The target was a DUF2808 domain-containing protein from Gloeobacterales.

Target sequence: MINRRTFAFALLGSLALALPSLAQNSFSQRINATILAGETFVGQFLPSRGARRISAIVRCEVKATAYLDISNDIFNEDSIVLGASSVELKPKQAQILIVPAGLIDIQGVRIRVVNEDKTFGTVYATISVSR

Starting minibinder, 92 residues: ARAEYEEIIRLLRRFEREYVAGYPAARKVVRDAIAAFKEAMRIGATKREAEEVFMEFFRGTYEERVFLQRHPEIKEAMYDLFAEILDAFIQI

In silico complex, binder last:
């Protein structure tokens, strides 16, 4: 199914994030997602074994709360630690989340964004793993 | 960047041979990733575009999570593979 990958590649390539990133010295996951009022976006895990720094820059068009969830086994739902880092976002406010270094057996990180507003809005996030 | 793509493809081919050759569904996830990284290399994909290729590979591995939970030695090797691929990305 090469076409499905090609379509996803082309679709995502047109959505630029305005936030600075450490892409030169890191691996980055970029998210652009619309979240209905009162709903939650749950990002795909980013593998992080061996990382020295895990951070995210996030902005939402509407009022929201952003979390970094972590896991020591990204293939096991029971291993997820919710909200290892969190911030409240005012509409269009950019914020940084950081996972403290040195966590034992951290194999993955994901962003989770709760739309706390009464209207839908788009979240823009970049999650970066540095080694 | 060509050298880094070739390293990623080498890592994936080794993993395919050593860990998943006998498991068609898991093998397909790895073979699809190899094809996607070869295409990225052929077209001169940017680091950003290659990162998206990796994330799609990871999505495929997550779809095989029941298999990976049943085979802890393969799951452990997959975590090492992710780390090795990320090391190559830092050099792109």
């Amino acid at each position: 199914m090469i076409n499905r990958r090609t379509f996803a590649f082309a679709l995502l390539g047109s959505l630029a994030l305005a936030l600075p990133s450490l892409a030169q010295n890191s691996f980055s996951q970029r998210i652009n997602a619309t979240i209905l009022a009162g709903e939650t976006f749950v990002g795909q895990f980013l593998p992080s074994r061996g990382a020295r720094r895990i951070s995210a820059i996030v902005r939402c068009e509407v009022k929201a709360t952003a979390y970094l969830d972590i896991s020591n086994d990204i293939f096991n739902e029971d291993s997820i630690v919710l909200g290892a880092s969190s911030v409240e976002l005012k509409p269009k406010q950019a914020q940084i989340l950081i996972v403290p270094a040195g966590l034992i057996d951290i194999q993955g990180v994901r962003i989770r964004v709760v739309n706390e507003d009464k209207t839908f809005g788009t979240v823009y996030a970049t999650i970066s793993v540095s080694r | 960047a060509r050298a880094e793509y070739e390293e990623i493809i080498r890592l994936l081919r080794r993993f395919e041979r050593e860990y998943v050759a006998g498991y068609p569904a898991a093998r397909k996830v790895v073979r699809d990733a190899i094809a996607a990284f070869k295409e990225a290399m052929r077209i001169g994909a940017t680091k950003r575009e290659a990162e998206e290729v990796f994330m799609e590979f990871f999505r495929g591995t997550y779809e095989e999570r029941v298999f990976l939970q049943r085979h802890p030695e393969i799951k452990e090797a997959m975590y090492d593979l992710f780390a090795e691929i990320l090391d190559a990305f830092i050099q792109i």

The site spanned strands and loops of the target, with a hydrophobic stretch formed by F27, P47, I74 and F75, bordered by the charged residues R30, R49, D73 and R131. The binder met it with helices 3 and 4. All structures and outcomes here came from model predictions, and none was measured. Each step was made from, and compared with, the best design so far, called the reference.

## Step 1: K75->L

Compared with the reference, the binder carrying K75->L showed a predicted loss of affinity. In helix 4, the lysine had formed a salt bridge with target D73 and rested against target F75. Leucine kept only the aromatic contact, suggesting that the charge pair mattered.

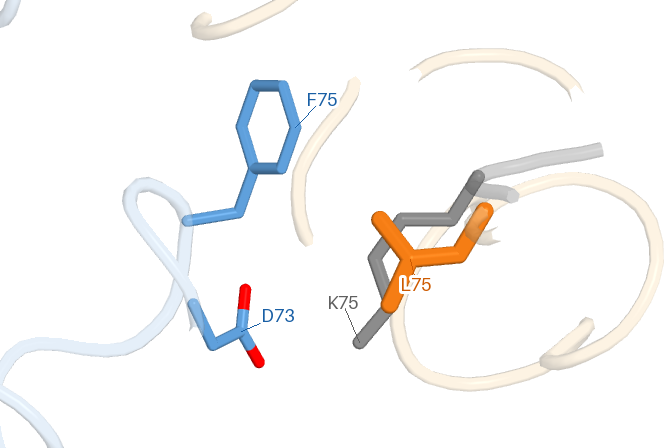
Binder K75->L, with the old side chain in gray, the new one in orange, and target D73 and F75 in blue. In every panel, a dashed line is a polar contact in that particular model; the text follows the consensus of the predictions, so the two can differ.

## Step 2: F58->Y and D87->H

With F58->Y and D87->H present, modelled binding appeared diminished. In helix 3, tyrosine retained the phenylalanine's contacts with target Q44, F45, P47 and I74 but lost target F75. In helix 4, histidine replaced the salt bridge to target R131 with a hydrogen bond and packing. Either substitution could have been responsible.

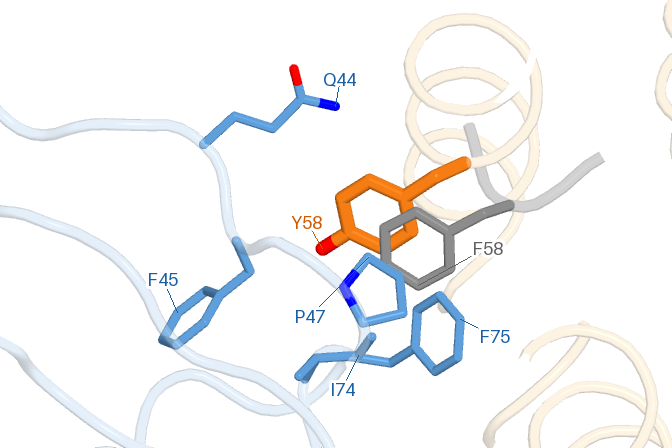
Binder F58->Y among target Q44, F45, P47, I74 and F75.

## Step 3: A83->F

The A83->F variant was predicted to associate about as readily as the reference, and was not kept. The helix 4 alanine had touched target R49, whereas phenylalanine met target G50 and R131. The pose shifted and binder Y62 gained a hydrogen bond to target E77, so the larger ring seemed to rearrange contacts without net benefit.

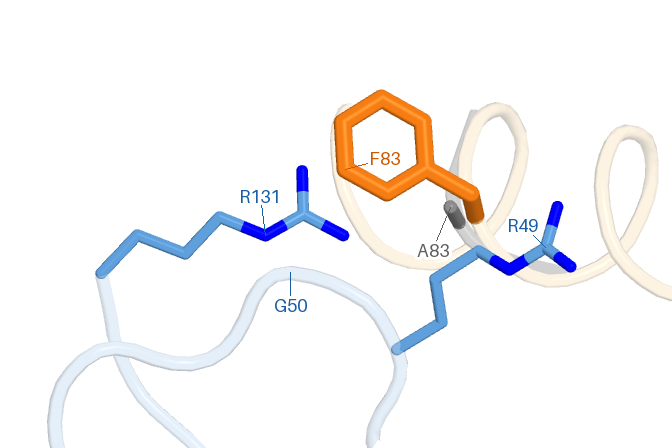
Binder A83->F near target R49, G50 and R131.

## Step 4: Y79->I

With Y79->I installed, the design was expected to be an equivalent binder, and the reference stayed. Isoleucine preserved this helix 4 position's packing against target R49, I74, F75 and Q107, but lost the hydrogen bonds to target D73 and the I74 backbone. New contacts, including binder F82 against target I74, may have compensated.

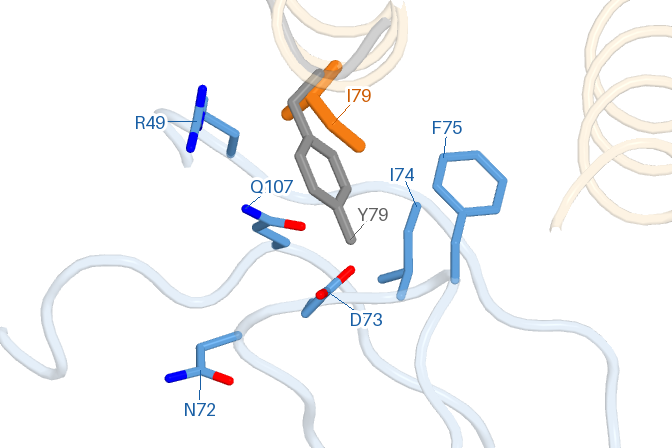
Binder Y79->I with target R49, D73, I74, F75 and Q107.

## Step 5: D80->W and L86->Q

Per the model, D80->W with L86->Q probably enhanced recognition of the target, and both helix 4 substitutions were carried forward. Tryptophan lay against target R49, where aspartate had made a salt bridge. Glutamine kept the leucine's contact with target F27 and added hydrogen bonds to target R131 and the P47 backbone. Aromatic rings pair well with arginine, and an amide can satisfy exposed backbone, but neither substitution was tested alone.

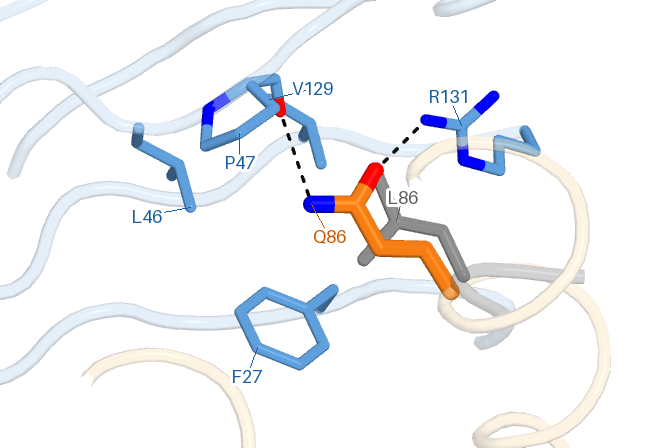
Binder L86->Q with target F27, L46, P47, V129 and R131.

## Step 6: E51->L and R59->T

Introduced together, E51->L and R59->T were a large setback for predicted binding. In helix 3, the glutamate had lain against target F27 and S28 and hydrogen-bonded to the S28 backbone, while the arginine only grazed target Q44. The variant could not be placed reliably. Leucine's side chain cannot make that hydrogen bond, a plausible cause, though the threonine may have contributed.

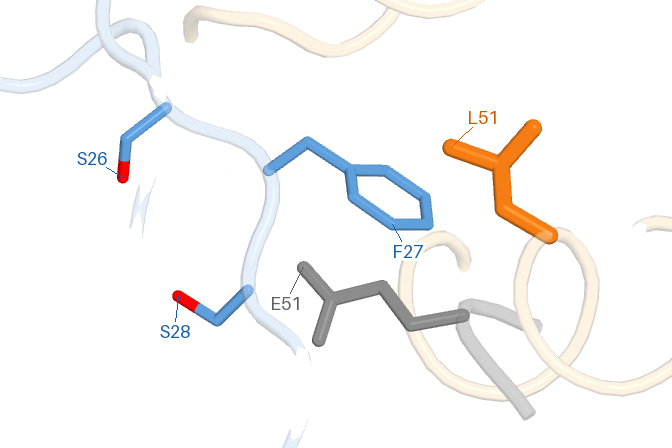
Binder E51->L, laid onto the reference pose, near target S26, F27 and S28.

## Step 7: E51->T and M55->Y

Against the reference, the binder carrying E51->T and M55->Y showed a large loss of computed affinity. The helix 3 methionine had nestled among target F27, Q29, Q44 and L46, and no trustworthy arrangement emerged for the variant. Threonine may have been too short to reach the target S28 backbone, or tyrosine too bulky for the methionine's space.

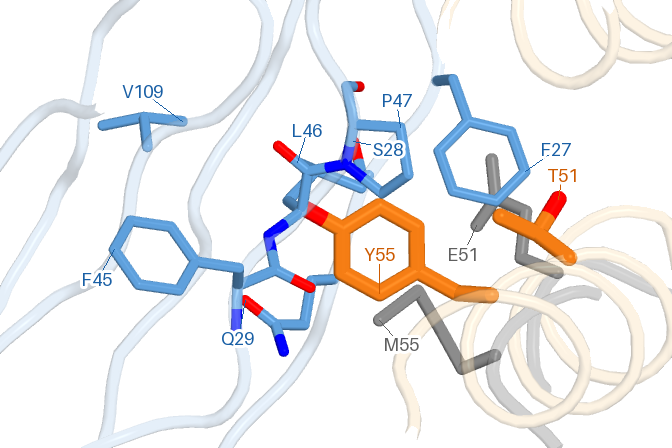
Binder M55->Y and E51->T, laid onto the reference pose, near target F27, S28, Q29 and L46.

## Step 8: E51->W and Y79->L

In the presence of E51->W and Y79->L, predicted binding appeared greatly diminished. The binder took a different pose, in which neither new residue held a consistent contact. The original side chains had hydrogen-bonded to separate parts of the target, the S28 strand and the D73 loop, so both helices may have lost an anchor.

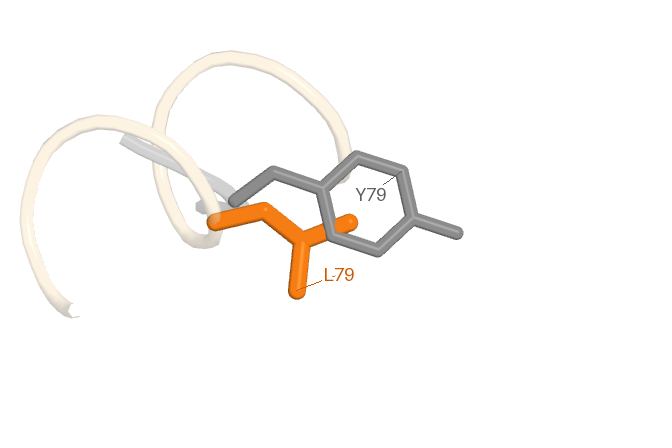
Binder Y79->L, with the reference binder laid onto the variant's pose and no target residue near enough to draw.

## Step 9: R48->D

The R48->D variant was predicted to associate less readily than the reference. In helix 3, aspartate turned a like-charge approach to target R30 into a salt bridge. However, binder K47 and E51 lost their hydrogen bonds to the target backbone at S26 and S28, respectively. Loosening that hold apparently cost more than the charge pair returned.

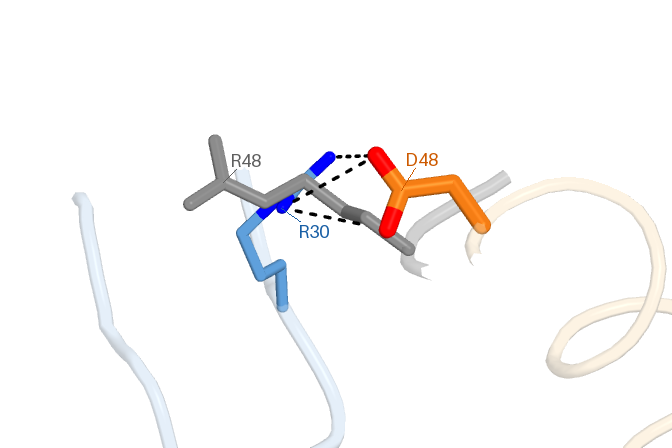
Binder R48->D beside target R30.

## Step 10: E51->Y

With E51->Y alone, the design was expected to be a far inferior binder. The model found no dependable placement for it. This isolated position 51 as sensitive, and suggested that a large ring could not reproduce the glutamate's fit against target F27 and the S28 backbone.

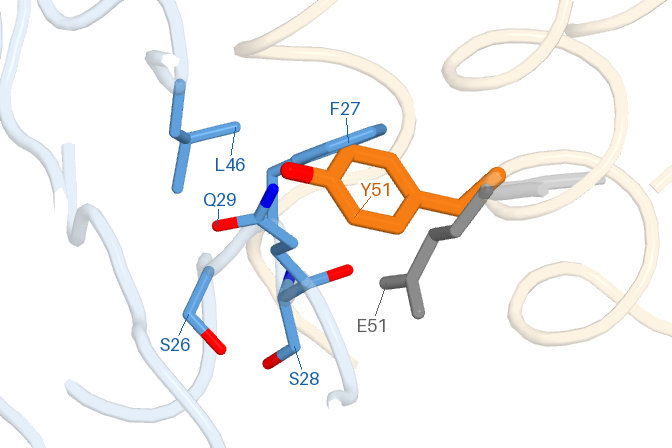
Binder E51->Y, laid onto the reference pose, near target S26, F27, S28, Q29 and L46.

## Step 11: Y79->L

Per the model, Y79->L probably impaired recognition severely. Leucine still touched target R49, I74 and F75, but lost target Q107 and the tyrosine's hydrogen bonds. Binder F58 and T61 also came away from target F75. Isoleucine had lacked those hydrogen bonds without penalty while still reaching target Q107, so side-chain shape may have mattered, although it was tested on an earlier reference.

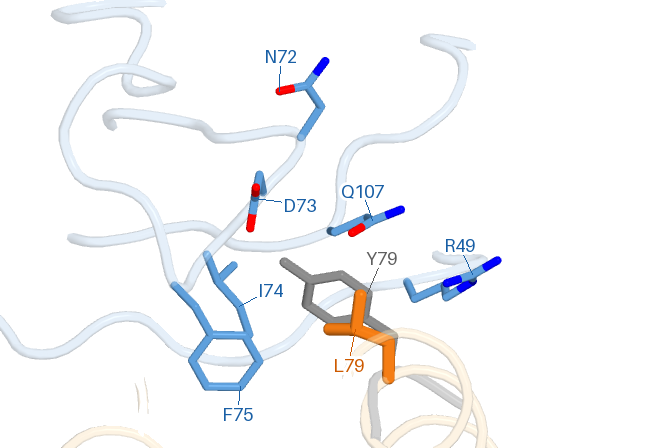
Binder Y79->L with target R49, D73, I74, F75 and Q107.

## Step 12: Y79->R

Introduced into this binder, Y79->R was a major setback for modelled binding. No reliable complex was obtained, so contacts could not explain the result. Possibly a positive charge was unwelcome where the tyrosine had sat, between target R49 and the hydrophobic target residues I74 and F75.

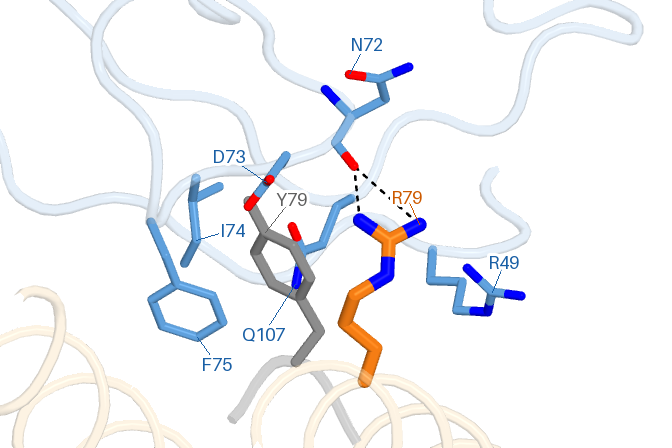
Binder Y79->R near target R49, D73, I74, F75 and Q107.

## Step 13: K75->A

Relative to the reference, the binder carrying K75->A showed a steep drop in predicted affinity. Alanine kept neither the salt bridge to target D73 nor the contact with target F75. The pose shifted, separating binder T61 and Q69 from target F75, and binder Y79 from target R49. Given the milder loss with leucine earlier, both the lysine's charge and its long aliphatic stem seemed useful.

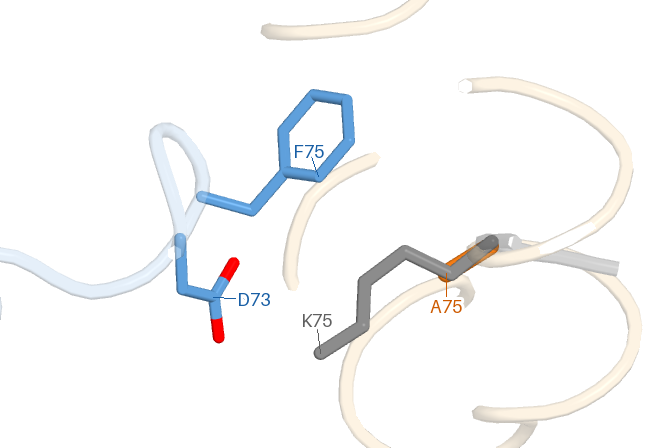
Binder K75->A with target D73 and F75.

## Step 14: F58->V

The F58->V variant was predicted to associate more readily, and became the new reference. Phenylalanine had touched target Q44, F45, P47, I74 and F75, of which valine met only P47, while binder R59 settled against target Q44. The contacts alone did not explain the gain. A smaller residue may have let helix 3 seat more comfortably, which would also be consistent with the result involving tyrosine in step 2.

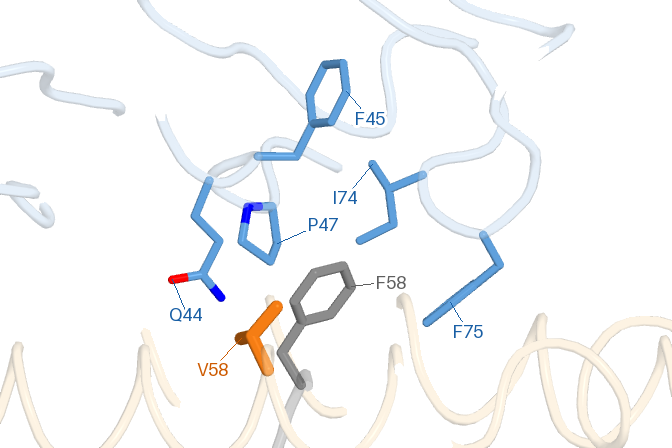
Binder F58->V among target Q44, F45, P47, I74 and F75.

## Step 15: Q69->R

With Q69->R installed, the design was expected to bind equivalently, and glutamine was retained. At this helix 3 position, arginine preserved the packing and the backbone hydrogen bond at target F75. It gave up a hydrogen bond to target D73 and reached target N76, apparently an even trade.

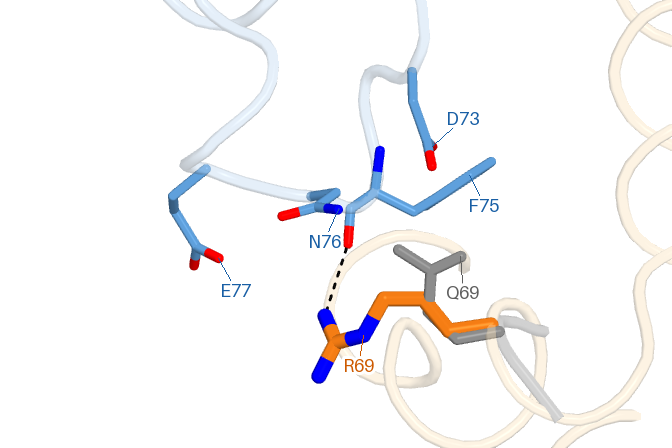
Binder Q69->R near target D73, F75, N76 and E77.

## Step 16: E51->N and I90->L

Per the model, E51->N with I90->L probably impaired recognition. Asparagine kept the hydrogen bond to the target S28 backbone but no longer packed against that residue, and binder M55 lost target F27 and Q29. In helix 4, leucine added target S26 to the existing contact with target N25. The surviving hydrogen bond might explain why this loss was milder than in other position 51 variants, but the two substitutions were not separated.

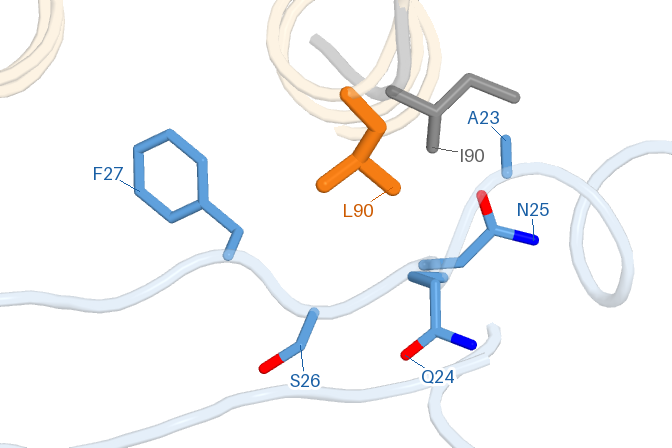
Binder I90->L with target A23, Q24, N25, S26 and F27.

## Step 17: R48->E

Introduced into the reference, R48->E was neutral for predicted binding and was not kept. Glutamate formed a salt bridge with target R30, without the neighbouring losses seen with aspartate, perhaps owing to its longer reach. Neither acid helped, suggesting that the original like-charge approach cost little.

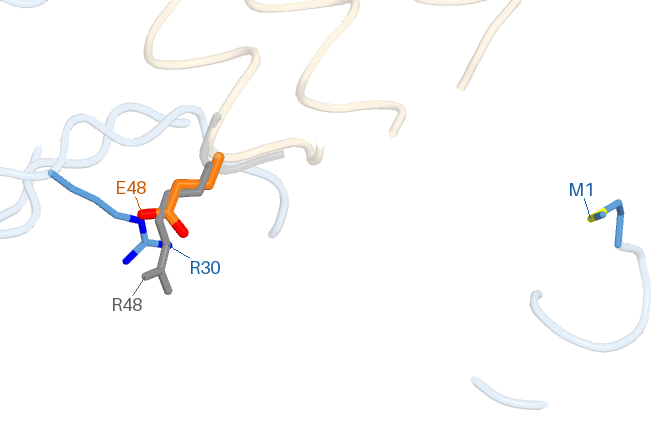
Binder R48->E with target M1 and R30.

## The final design and what the target favored

The best design carried F58->V, D80->W and L86->Q. Its predicted binding ranked far above that of the start, and its interface was modelled with confidence.

Final sequence: ARAEYEEIIRLLRRFEREYVAGYPAARKVVRDAIAAFKEAMRIGATKREAEEVFMEFVRGTYEERVFLQRHPEIKEAMYWLFAEIQDAFIQI

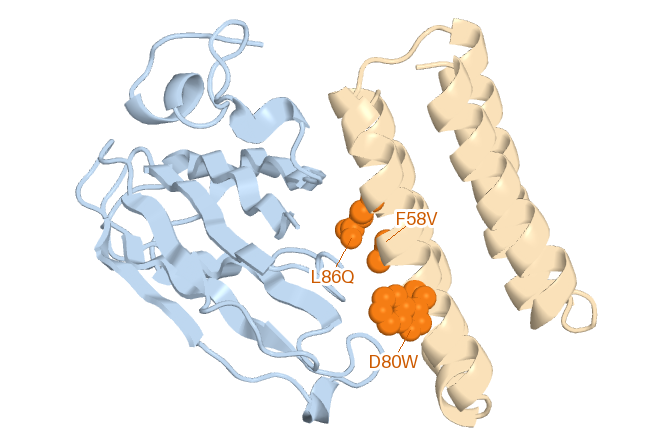
The final complex, with the target in pale blue, the binder in pale orange, and side chains that differ from the start as orange spheres.

Along helix 3, the predictions favored glutamate at binder position 51, hydrogen-bonded to the target S28 backbone, with binder F54 and M55 covering target F27. Position 58 did better with a compact valine against target P47 than with an aromatic ring. Binder T61, Y62, R65, L68 and Q69 surrounded target F75.

Along helix 4, they favored lysine at binder position 75, reaching target D73 and F75, and tyrosine at 79, where only isoleucine was tolerated among the replacements tried. Tryptophan at 80, against target R49, and glutamine at 86, bonded to the target P47 backbone, were favored as a pair.

The predictions argued against replacing binder E51, especially with a bulky ring, against uncharged residues at 75, leucine or arginine at 79, and aspartate at 48. An added salt bridge or a broader set of contacts did not by itself improve predicted binding, and preserving the hold on the target's S28 strand and F75 loop appeared to matter more.